Mutating a nanobody against a Roizmanbacteria transposase domain protein

Our target was the transposase IS200-like domain-containing protein from Candidatus Roizmanbacteria.

Target sequence: MPGRTHTFITGGVYHVYNRSIEGKKILTLEALCNKFLQIMWYYRSTASLLRLSNLFRLGNVFKKTYLKTVEDNSTFRVSILAYCLMPTHYHLLLRQNKNGGISHYVSQIQNSFTRYSNVKQKRSGPLFIHRFQSKPVVSDEVFKHVSRYIHLNSYSSGIVDNVFSYAWSSLHEYMEGGNPKWRLCDTVPLLQLFNQDKERYKKFILNNADYQKTLEICKYADRSHL

Starting nanobody, numbered sequentially along the chain: EVQLVESGGGLVQAGGFLRLSCELRGSTIKDYYTAWFRQAPGKEREFVAGMSEEAYYAEFVKGRFTISRDNAKSTVYLQMSSLKPEDTAIYFCARGTYSYPSLLGAFYAYWGRGTQVTVSS

Predicted structure:
């Protein structure tokens, strides 16, 4: 049992994903999706010592100072590079910044969301399959295609006809003139592969030849209906 | 303007030693992550070793290579020992915009021109 799980390497980039138990649609309501993104924003920081639900107990001055530390990227156990929230599953593209960062982060976001959702829905028990999936991103080429797979997931899954209209992915953070509600992603590394030009990334997203290569590279996730 | 200058490459027999140097000009290495990458003909560029305060090594070179730095000289070193023919590559020095590690080239803004290492059998 010990040593079966792939150990995340600090400085490594990983495609991280999981699905709901029994295919339940747990990420359809706007309030739940917003809460999931807020949870992702909060728990990426090692300075997040309090439960998110307990933050409102802080005085305004303390809360403001505390949240400035939480937002300081030097405290991040992970960097978020891309994400997509689907009704029955999520995809994350994460860089591990500190030892144990990815495992800790995923555990905290799943547990925090499960508690929130159960209270709101008057339910109990787990929402996610007990063990999330991961795949190392081993090259810049794989990095590009995994990001494409994640950003196109709402279209390829048939949820939207126009992927640019889907609110619950990081694609808007990579688009010229985008106005994302949450600014979660470090977009610089991926855009460096496109000369820091968001229009070049958009063309890559829309290119049919790149689509076929993306399917080949990401087939491990696609076989899980993700 | 930030420039990275590699030196110390060359031809060496299997089992031999080389010390690569990367001098950073126009900035400091303090508070930034500096790494060595390599690229063999026909292959993608791959991470070898990197550091800021703490060193990290690719699995294939662990135990054979040591990365170190001299902040006063703005220089990062790669001490290479027990060299194998499969270590033959152009070795690049790179510096990120962050103080924590990255294994992908996408996370590095500044690159040197590279230095050739050739290991003969």
């Amino acid at each position: 049992m010990p040593g079966r799980t792939h150990t995340f390497i600090t400085g490594g980039v990983y495609h991280v994903y999981n699905r709901s138990i029994e295919g339940k649609k747990i990420l359809t309501l706007e309030a739940l999706c917003n809460k999931f993104l807020q949870i992702m924003w909060y728990y990426r920081s090692t300075a997040s010592l309090l439960r998110l639900s307990n933050l409102f107990r802080l005085g305004n001055v303390f809360k403001k100072t505390y949240l400035k530390t939480v937002e300081d990227n030097s405290t991040f156990r992970v960097s978020i590079l891309a994400y997509c929230l689907m009704p029955t599953h999520y995809h994350l593209l994460l860089r591990q910044n500190k030892n144990g960062g990815i495992s800790h982060y995923v555990s905290q976001i799943q547990n925090s969301f499960t508690r929130y959702s159960n209270v709101k829905q008057k339910r109990s028990g787990p929402l996610f399959i007990h063990r999330f999936q991961s795949k190392p991103v081993v090259s810049d080429e794989v990095f590009k295609h995994v990001s494409r797979y994640i950003h196109l997931n709402s279209y390829s899954s048939g949820i939207v006809d126009n992927v640019f209209s889907y609110a619950w992915s990081s694609l808007h953070e990579y688009m010229e003139g985008g106005n994302p509600k949450w600014r979660l992603c470090d977009t610089v590394p991926l855009l460096q592969l496109f000369n820091q030009d968001k229009e070049r990334y958009k063309k890559f997203i829309l290119n049919n030849a790149d689509y076929q290569k993306t399917l080949e590279i990401c087939k491990y996730a696609d076989r899980s209906h993700l | 303007e930030v420039q990275l200058v590699e030196s110390g490459g060359g031809l060496v027999q299997a089992g031999g030693f080389l010390r690569l140097s990367c001098e950073l000009r126009g900035s400091t290495i303090k508070d930034y992550y500096t790494a060595w990458f390599r690229q063999a003909p026909g292959k993608e560029r791959e991470f070898v070793a990197g550091m800021s305060e703490e060193a990290y090594y690719a699995e294939f070179v662990k135990g054979r290579f040591t990365i170190s730095r001299d902040n006063a000289k703005s220089t990062v070193y790669l001490q290479m020992s027990s060299l194998k023919p499969e270590d033959t590559a152009i070795y690049f020095c790179a510096r990120g915009t962050y103080s924590y590690p990255s294994l992908l080239g996408a996370f590095y803004a500044y690159w040197g021109r590279g230095t050739q290492v050739t290991v003969s059998s």

All the structures and effects described here came from computation, and none from experiment.

We began with S102N, in the nanobody's CDR3, where Ser102 only grazed the target's Gly11 and Arg95. Predicted binding came out about level with the parent, our starting design, which we kept. Asn102 hydrogen-bonded to Arg95, but the binder's Tyr100 lost its backbone bond to that same residue, so gains and losses may have cancelled.

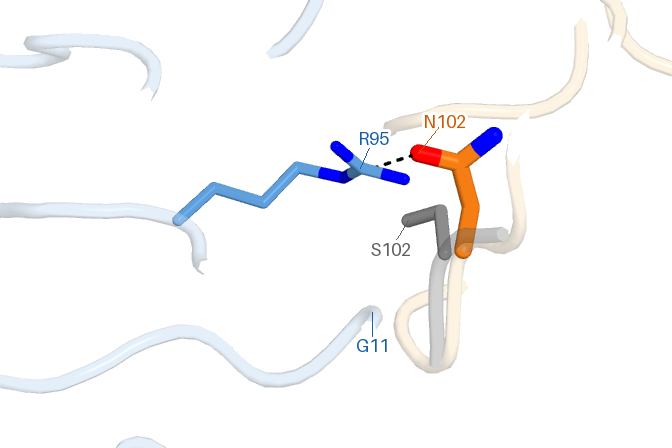
S102N, with the old side chain in gray, the new one in orange, and the target's Gly11 and Arg95 in blue. Here and below, any dashes link polar atoms that lie close in one sampled model; some don't hold up in repeat predictions, and the text doesn't count them.

F107V changed a CDR3 phenylalanine that sat among the target's Val13, Leu81, Arg95, Phe143 and Pro189. Our calculations indicated that it strongly disfavored complex formation. The mutant could not be placed reliably on the target. Valine is hydrophobic too, but was probably too short to fill this largely nonpolar pocket.

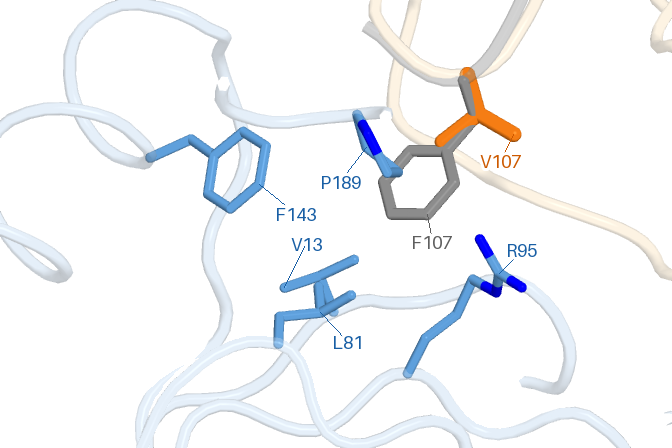
F107V beside the target's Val13, Leu81, Arg95, Phe143 and Pro189.

T34M+S102G altered CDR1's Thr34, which had no steady contact with the target, together with the lightly touching Ser102. This mutant was expected to bind more strongly than the parent, and replaced it. Met34 made no steady contact either, and Gly102 merely brushed the target's Gly11. The contacts did not explain the gain, and neither mutation could be credited alone.

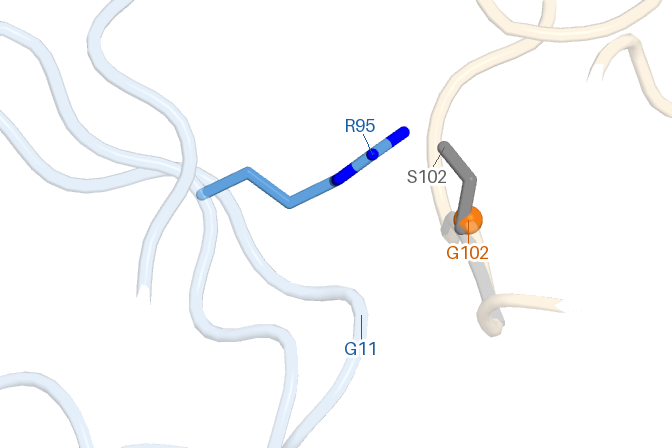
S102G beside the target's Gly11 and Arg95.

Next came L103R in CDR3. Leu103 lay against the target's Ile9, Gly11 and Gly12, with a backbone-to-backbone hydrogen bond to Gly11. Per the model, the mutation probably boosted affinity, and it was carried forward. Arg103 preserved that bond and added another to the backbone of the target's Thr10, while the binder's Tyr56 settled against Thr10. The extra bond plausibly helped, since arginine's side chain can donate hydrogen bonds to an exposed loop and leucine's cannot.

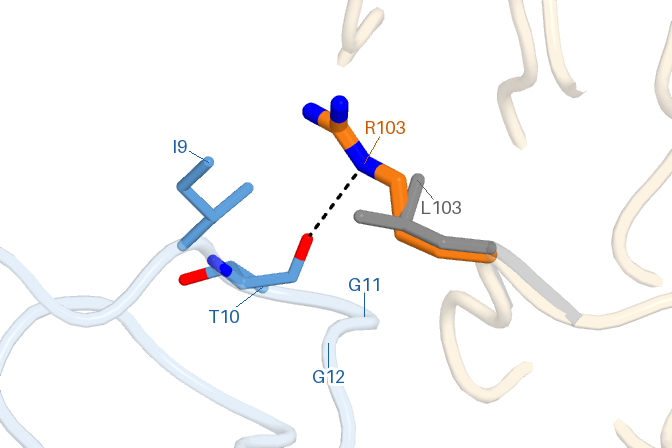
L103R beside the target's Ile9, Thr10, Gly11 and Gly12.

Y98I replaced a CDR3 tyrosine that had no lasting target contact in this parent. Modelled binding went down, and the tyrosine stayed. Ile98 found no partner either, but the binder's Tyr56 and Tyr100 lost contacts, and its Glu44 approached the target's like-charged Glu141. That suggested an indirect effect on how the nanobody sat.

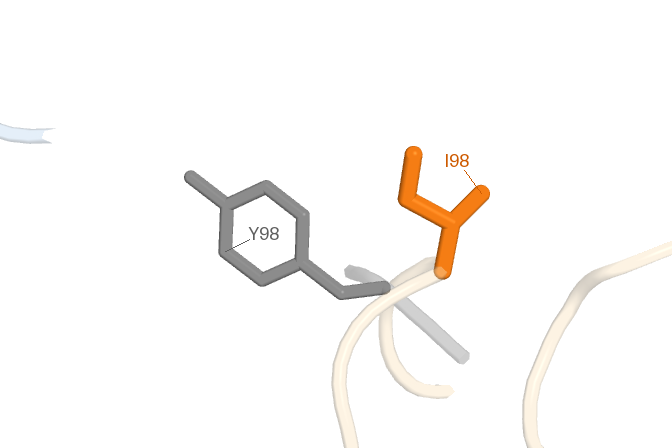
Y98I, with the old binder laid onto the new pose and no target residue near enough to draw.

G105R changed a CDR3 glycine whose backbone hydrogen-bonded to the target's Asp140. When we examined computed binding, the result was rough parity with the parent, so Gly105 remained. Arg105 formed a salt bridge with Asp140 in place of the backbone bond, perhaps trading one polar interaction for another of similar worth.

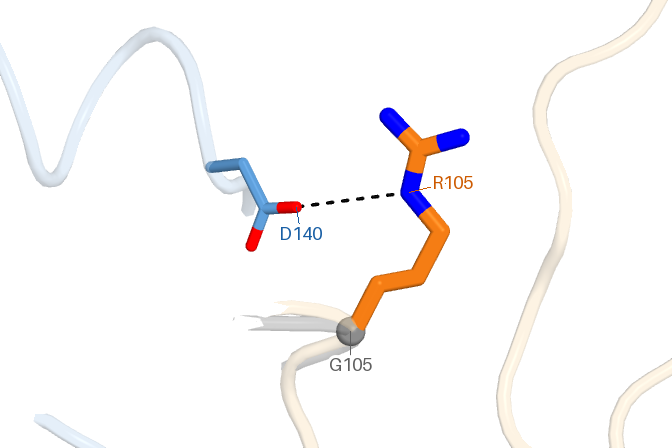
G105R beside the target's Asp140.

With R103K we returned to Arg103, which bonded to the backbone of the target's Thr10 and Gly11 and rested on Gly11 and Gly12. The calculations indicated that complex formation was heavily disfavored. Lys103 held no steady contact, and the binder's Tyr56 and Tyr100 lost contacts too. Positive charge alone was apparently insufficient; arginine's flat guanidinium group may have suited this loop better than lysine's amine.

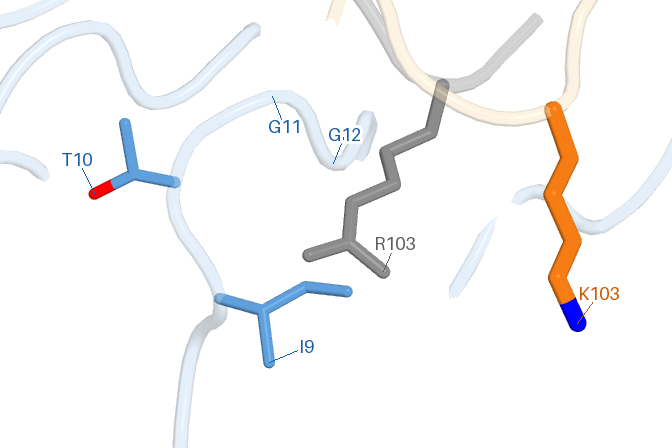
R103K beside the target's Ile9, Thr10, Gly11 and Gly12.

R103N+A106F changed that same arginine along with CDR3's Ala106, which nestled against the target's Phe143, Pro189 and Leu193 and bonded through its backbone to Asp140 and Gln192. The mutant was predicted to bind far more weakly than the parent. No trustworthy arrangement of the complex emerged. Phenylalanine may have crowded a snug site, or asparagine may have lacked arginine's reach, but we could not separate the two.

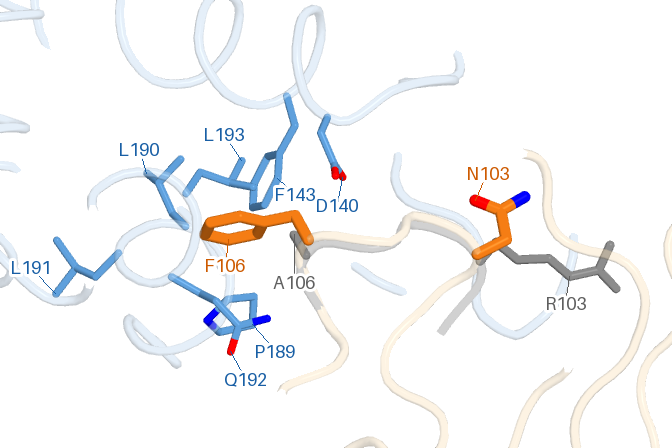
R103N+A106F laid onto the parent's pose, with target residues including Asp140, Phe143, Pro189, Gln192 and Leu193.

Y100H took us to CDR3's Tyr100, which leaned on the target's Asn73, Arg95 and Asn97 and hydrogen-bonded to the Asn73 backbone. According to the model, affinity probably rose, and this mutant became the parent. His100 kept the bond and exchanged contact with Arg95 for the target's Ser74. The binder's Tyr98 now reached Asn73 and its Pro101 reached Asn97, although Gly105 lost its bond to the target's Asp140. The smaller ring may have let its neighbors settle closer.

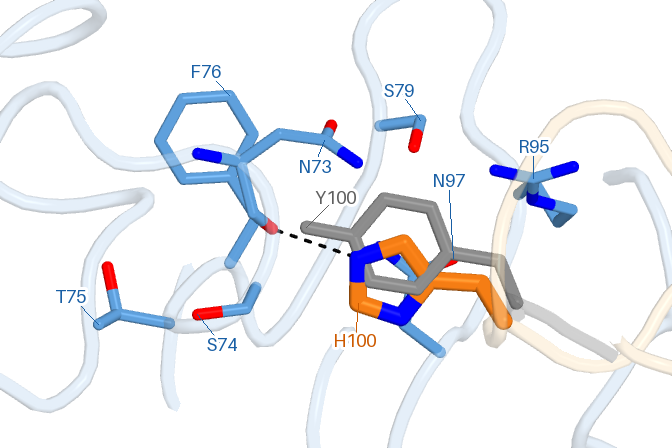
Y100H among target residues including Asn73, Ser74, Arg95 and Asn97.

G102P replaced a glycine that only skimmed the target's Gly11 and Arg95. Predicted binding fell far below the parent's. Pro102 touched the same residues just as lightly, but the binder's Tyr56, Tyr98 and His100 each lost a contact. Serine, asparagine and glycine had all been accommodated here, so proline's constrained backbone likely distorted the loop.

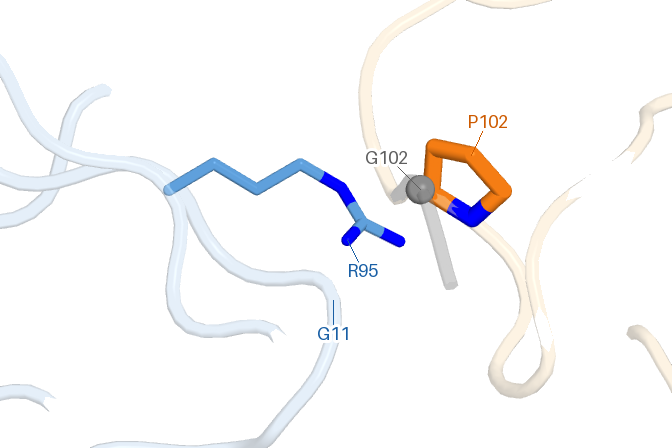
G102P beside the target's Gly11 and Arg95.

L104H changed the CDR3 leucine lying against the target's Val13, Ser139 and Phe143. The computed result for binding was a large loss relative to the parent. His104 reached the target's Val137 and Val138, even bonding to the Val137 backbone, but left Phe143, and the binder's Ala106 lost its bond to Asp140 of the target. A polar ring seemed a poor substitute for leucine's hydrophobic fit.

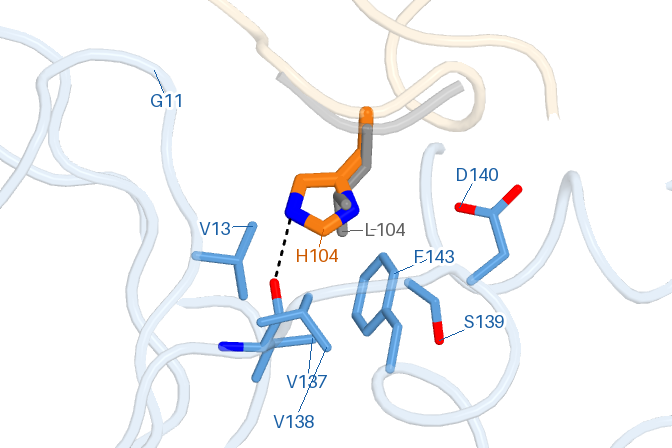
L104H among target residues including Val13, Val137, Val138, Ser139 and Phe143.

R103I+F107G altered both the arginine on the target's Ile9 to Gly12 stretch and the phenylalanine against its Val13, Leu81, Arg95 and Pro189. Our calculations had complex formation much less favorable than for the parent. They gave no dependable binding geometry. An emptied pocket would fit what we saw with F107V, though losing the arginine could also have contributed.

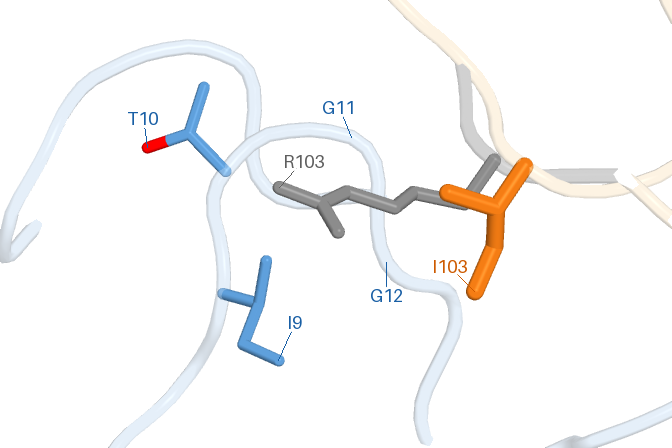
R103I beside the target's Ile9, Thr10, Gly11 and Gly12.

R103W changed only the arginine, with its hydrogen bonds to the target's Thr10 and Gly11. We could expect much weaker binding than the parent's from this mutant. Trp103 touched the target's Ile9, Gly12, Tyr14, Val137 and Val138 and bonded to the Val137 backbone, but both original bonds were gone. The bulky ring probably pulled CDR3 out of the backbone pairing that leucine and arginine had both allowed.

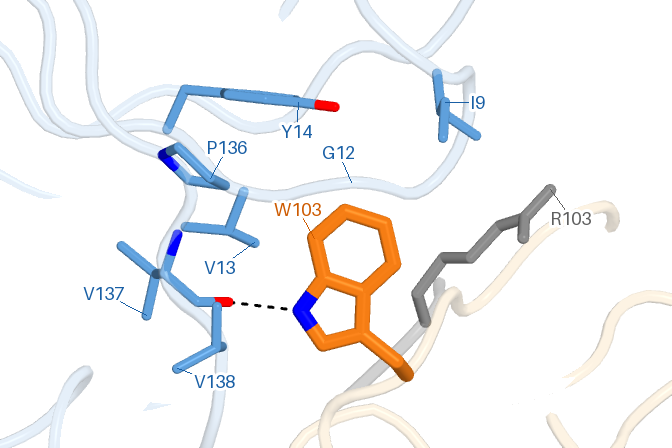
R103W among target residues including Ile9, Gly12, Tyr14, Val137 and Val138.

Y56K moved us to CDR2, where Tyr56 rested on the target's Thr10. Per the model, the mutation probably lowered affinity sharply. Lys56 made no stable contact, and the binder's Tyr98 and His100 both let go of the target's Asn73, despite new backbone bonds elsewhere. The aromatic ring may have braced the nanobody in a way a flexible, charged chain could not.

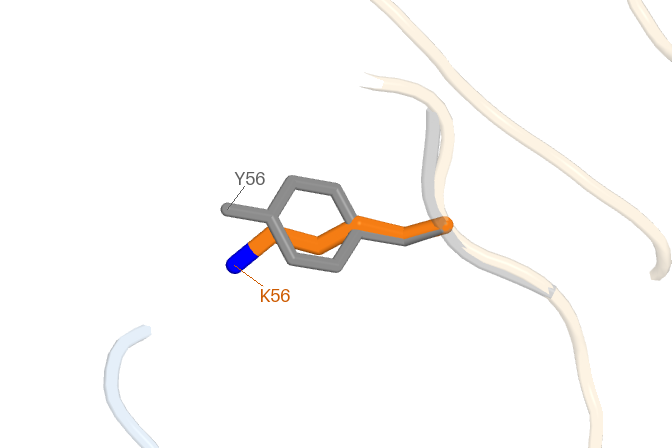
Y56K, with the old binder laid onto the new pose and no target residue near enough to draw.

P101H+F107T changed CDR3's Pro101, which touched the target's Thr10 and Asn97, together with Phe107 in its pocket. Modelled binding was far down against the parent. The mutant had no well-defined position on the target. Small, polar threonine presumably filled the pocket poorly, but any contribution from His101 remained unknown.

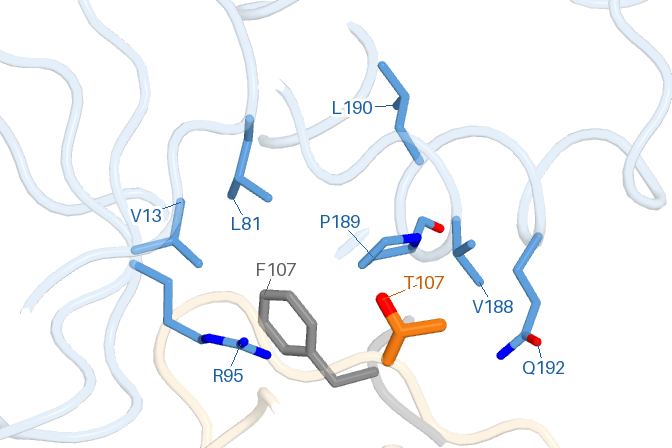
F107T laid onto the parent's pose, with target residues including Val13, Leu81, Arg95 and Pro189.

G105A added a methyl group to Gly105, which by now only brushed the target's Asp140 and Gln192. Predicted binding was about equal to that of the parent, which we retained. Ala105 made the same faint contacts, suggesting, as arginine had, that this side chain mattered little.

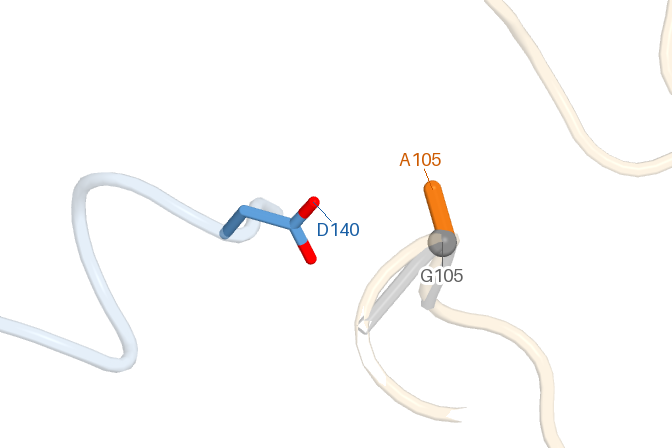
G105A beside the target's Asp140.

The best design overall carried T34M+Y100H+S102G+L103R and was predicted to bind far better than the starting nanobody.

Final sequence: EVQLVESGGGLVQAGGFLRLSCELRGSTIKDYYMAWFRQAPGKEREFVAGMSEEAYYAEFVKGRFTISRDNAKSTVYLQMSSLKPEDTAIYFCARGTYSHPGRLGAFYAYWGRGTQVTVSS

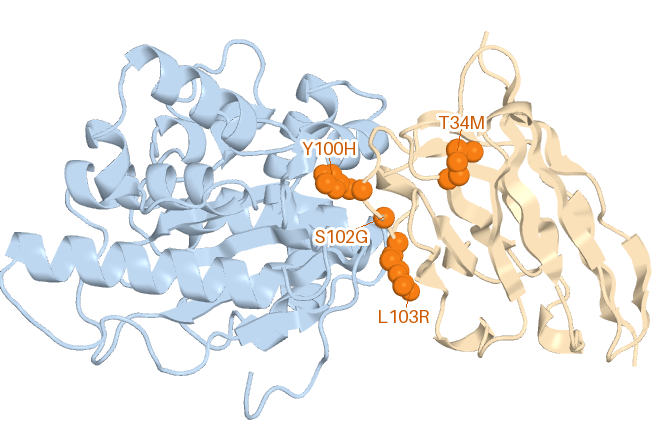
The final complex, with the target in pale blue, the binder in pale orange and the changed side chains as orange spheres.

So what did this target want? The predictions favored an interface carried by CDR3 and supported by an aromatic Tyr56. At its hydrophobic center, they favored a large ring at binder position 107 and leucine at 104, both against the target's Val13, and, less certainly, a small alanine at 106. Around that center they preferred arginine at 103, bonding to the target's backbone at Thr10 and Gly11, and histidine at 100 with tyrosine at 98, both beside the target's Asn73. Binder positions 102 and 105 allowed some variety, with Gly102 favored in company with Met34. The predictions argued against shrinking Phe107, and against proline at 102, histidine at 104, lysine at 56, and lysine or tryptophan at 103, even where new contacts appeared.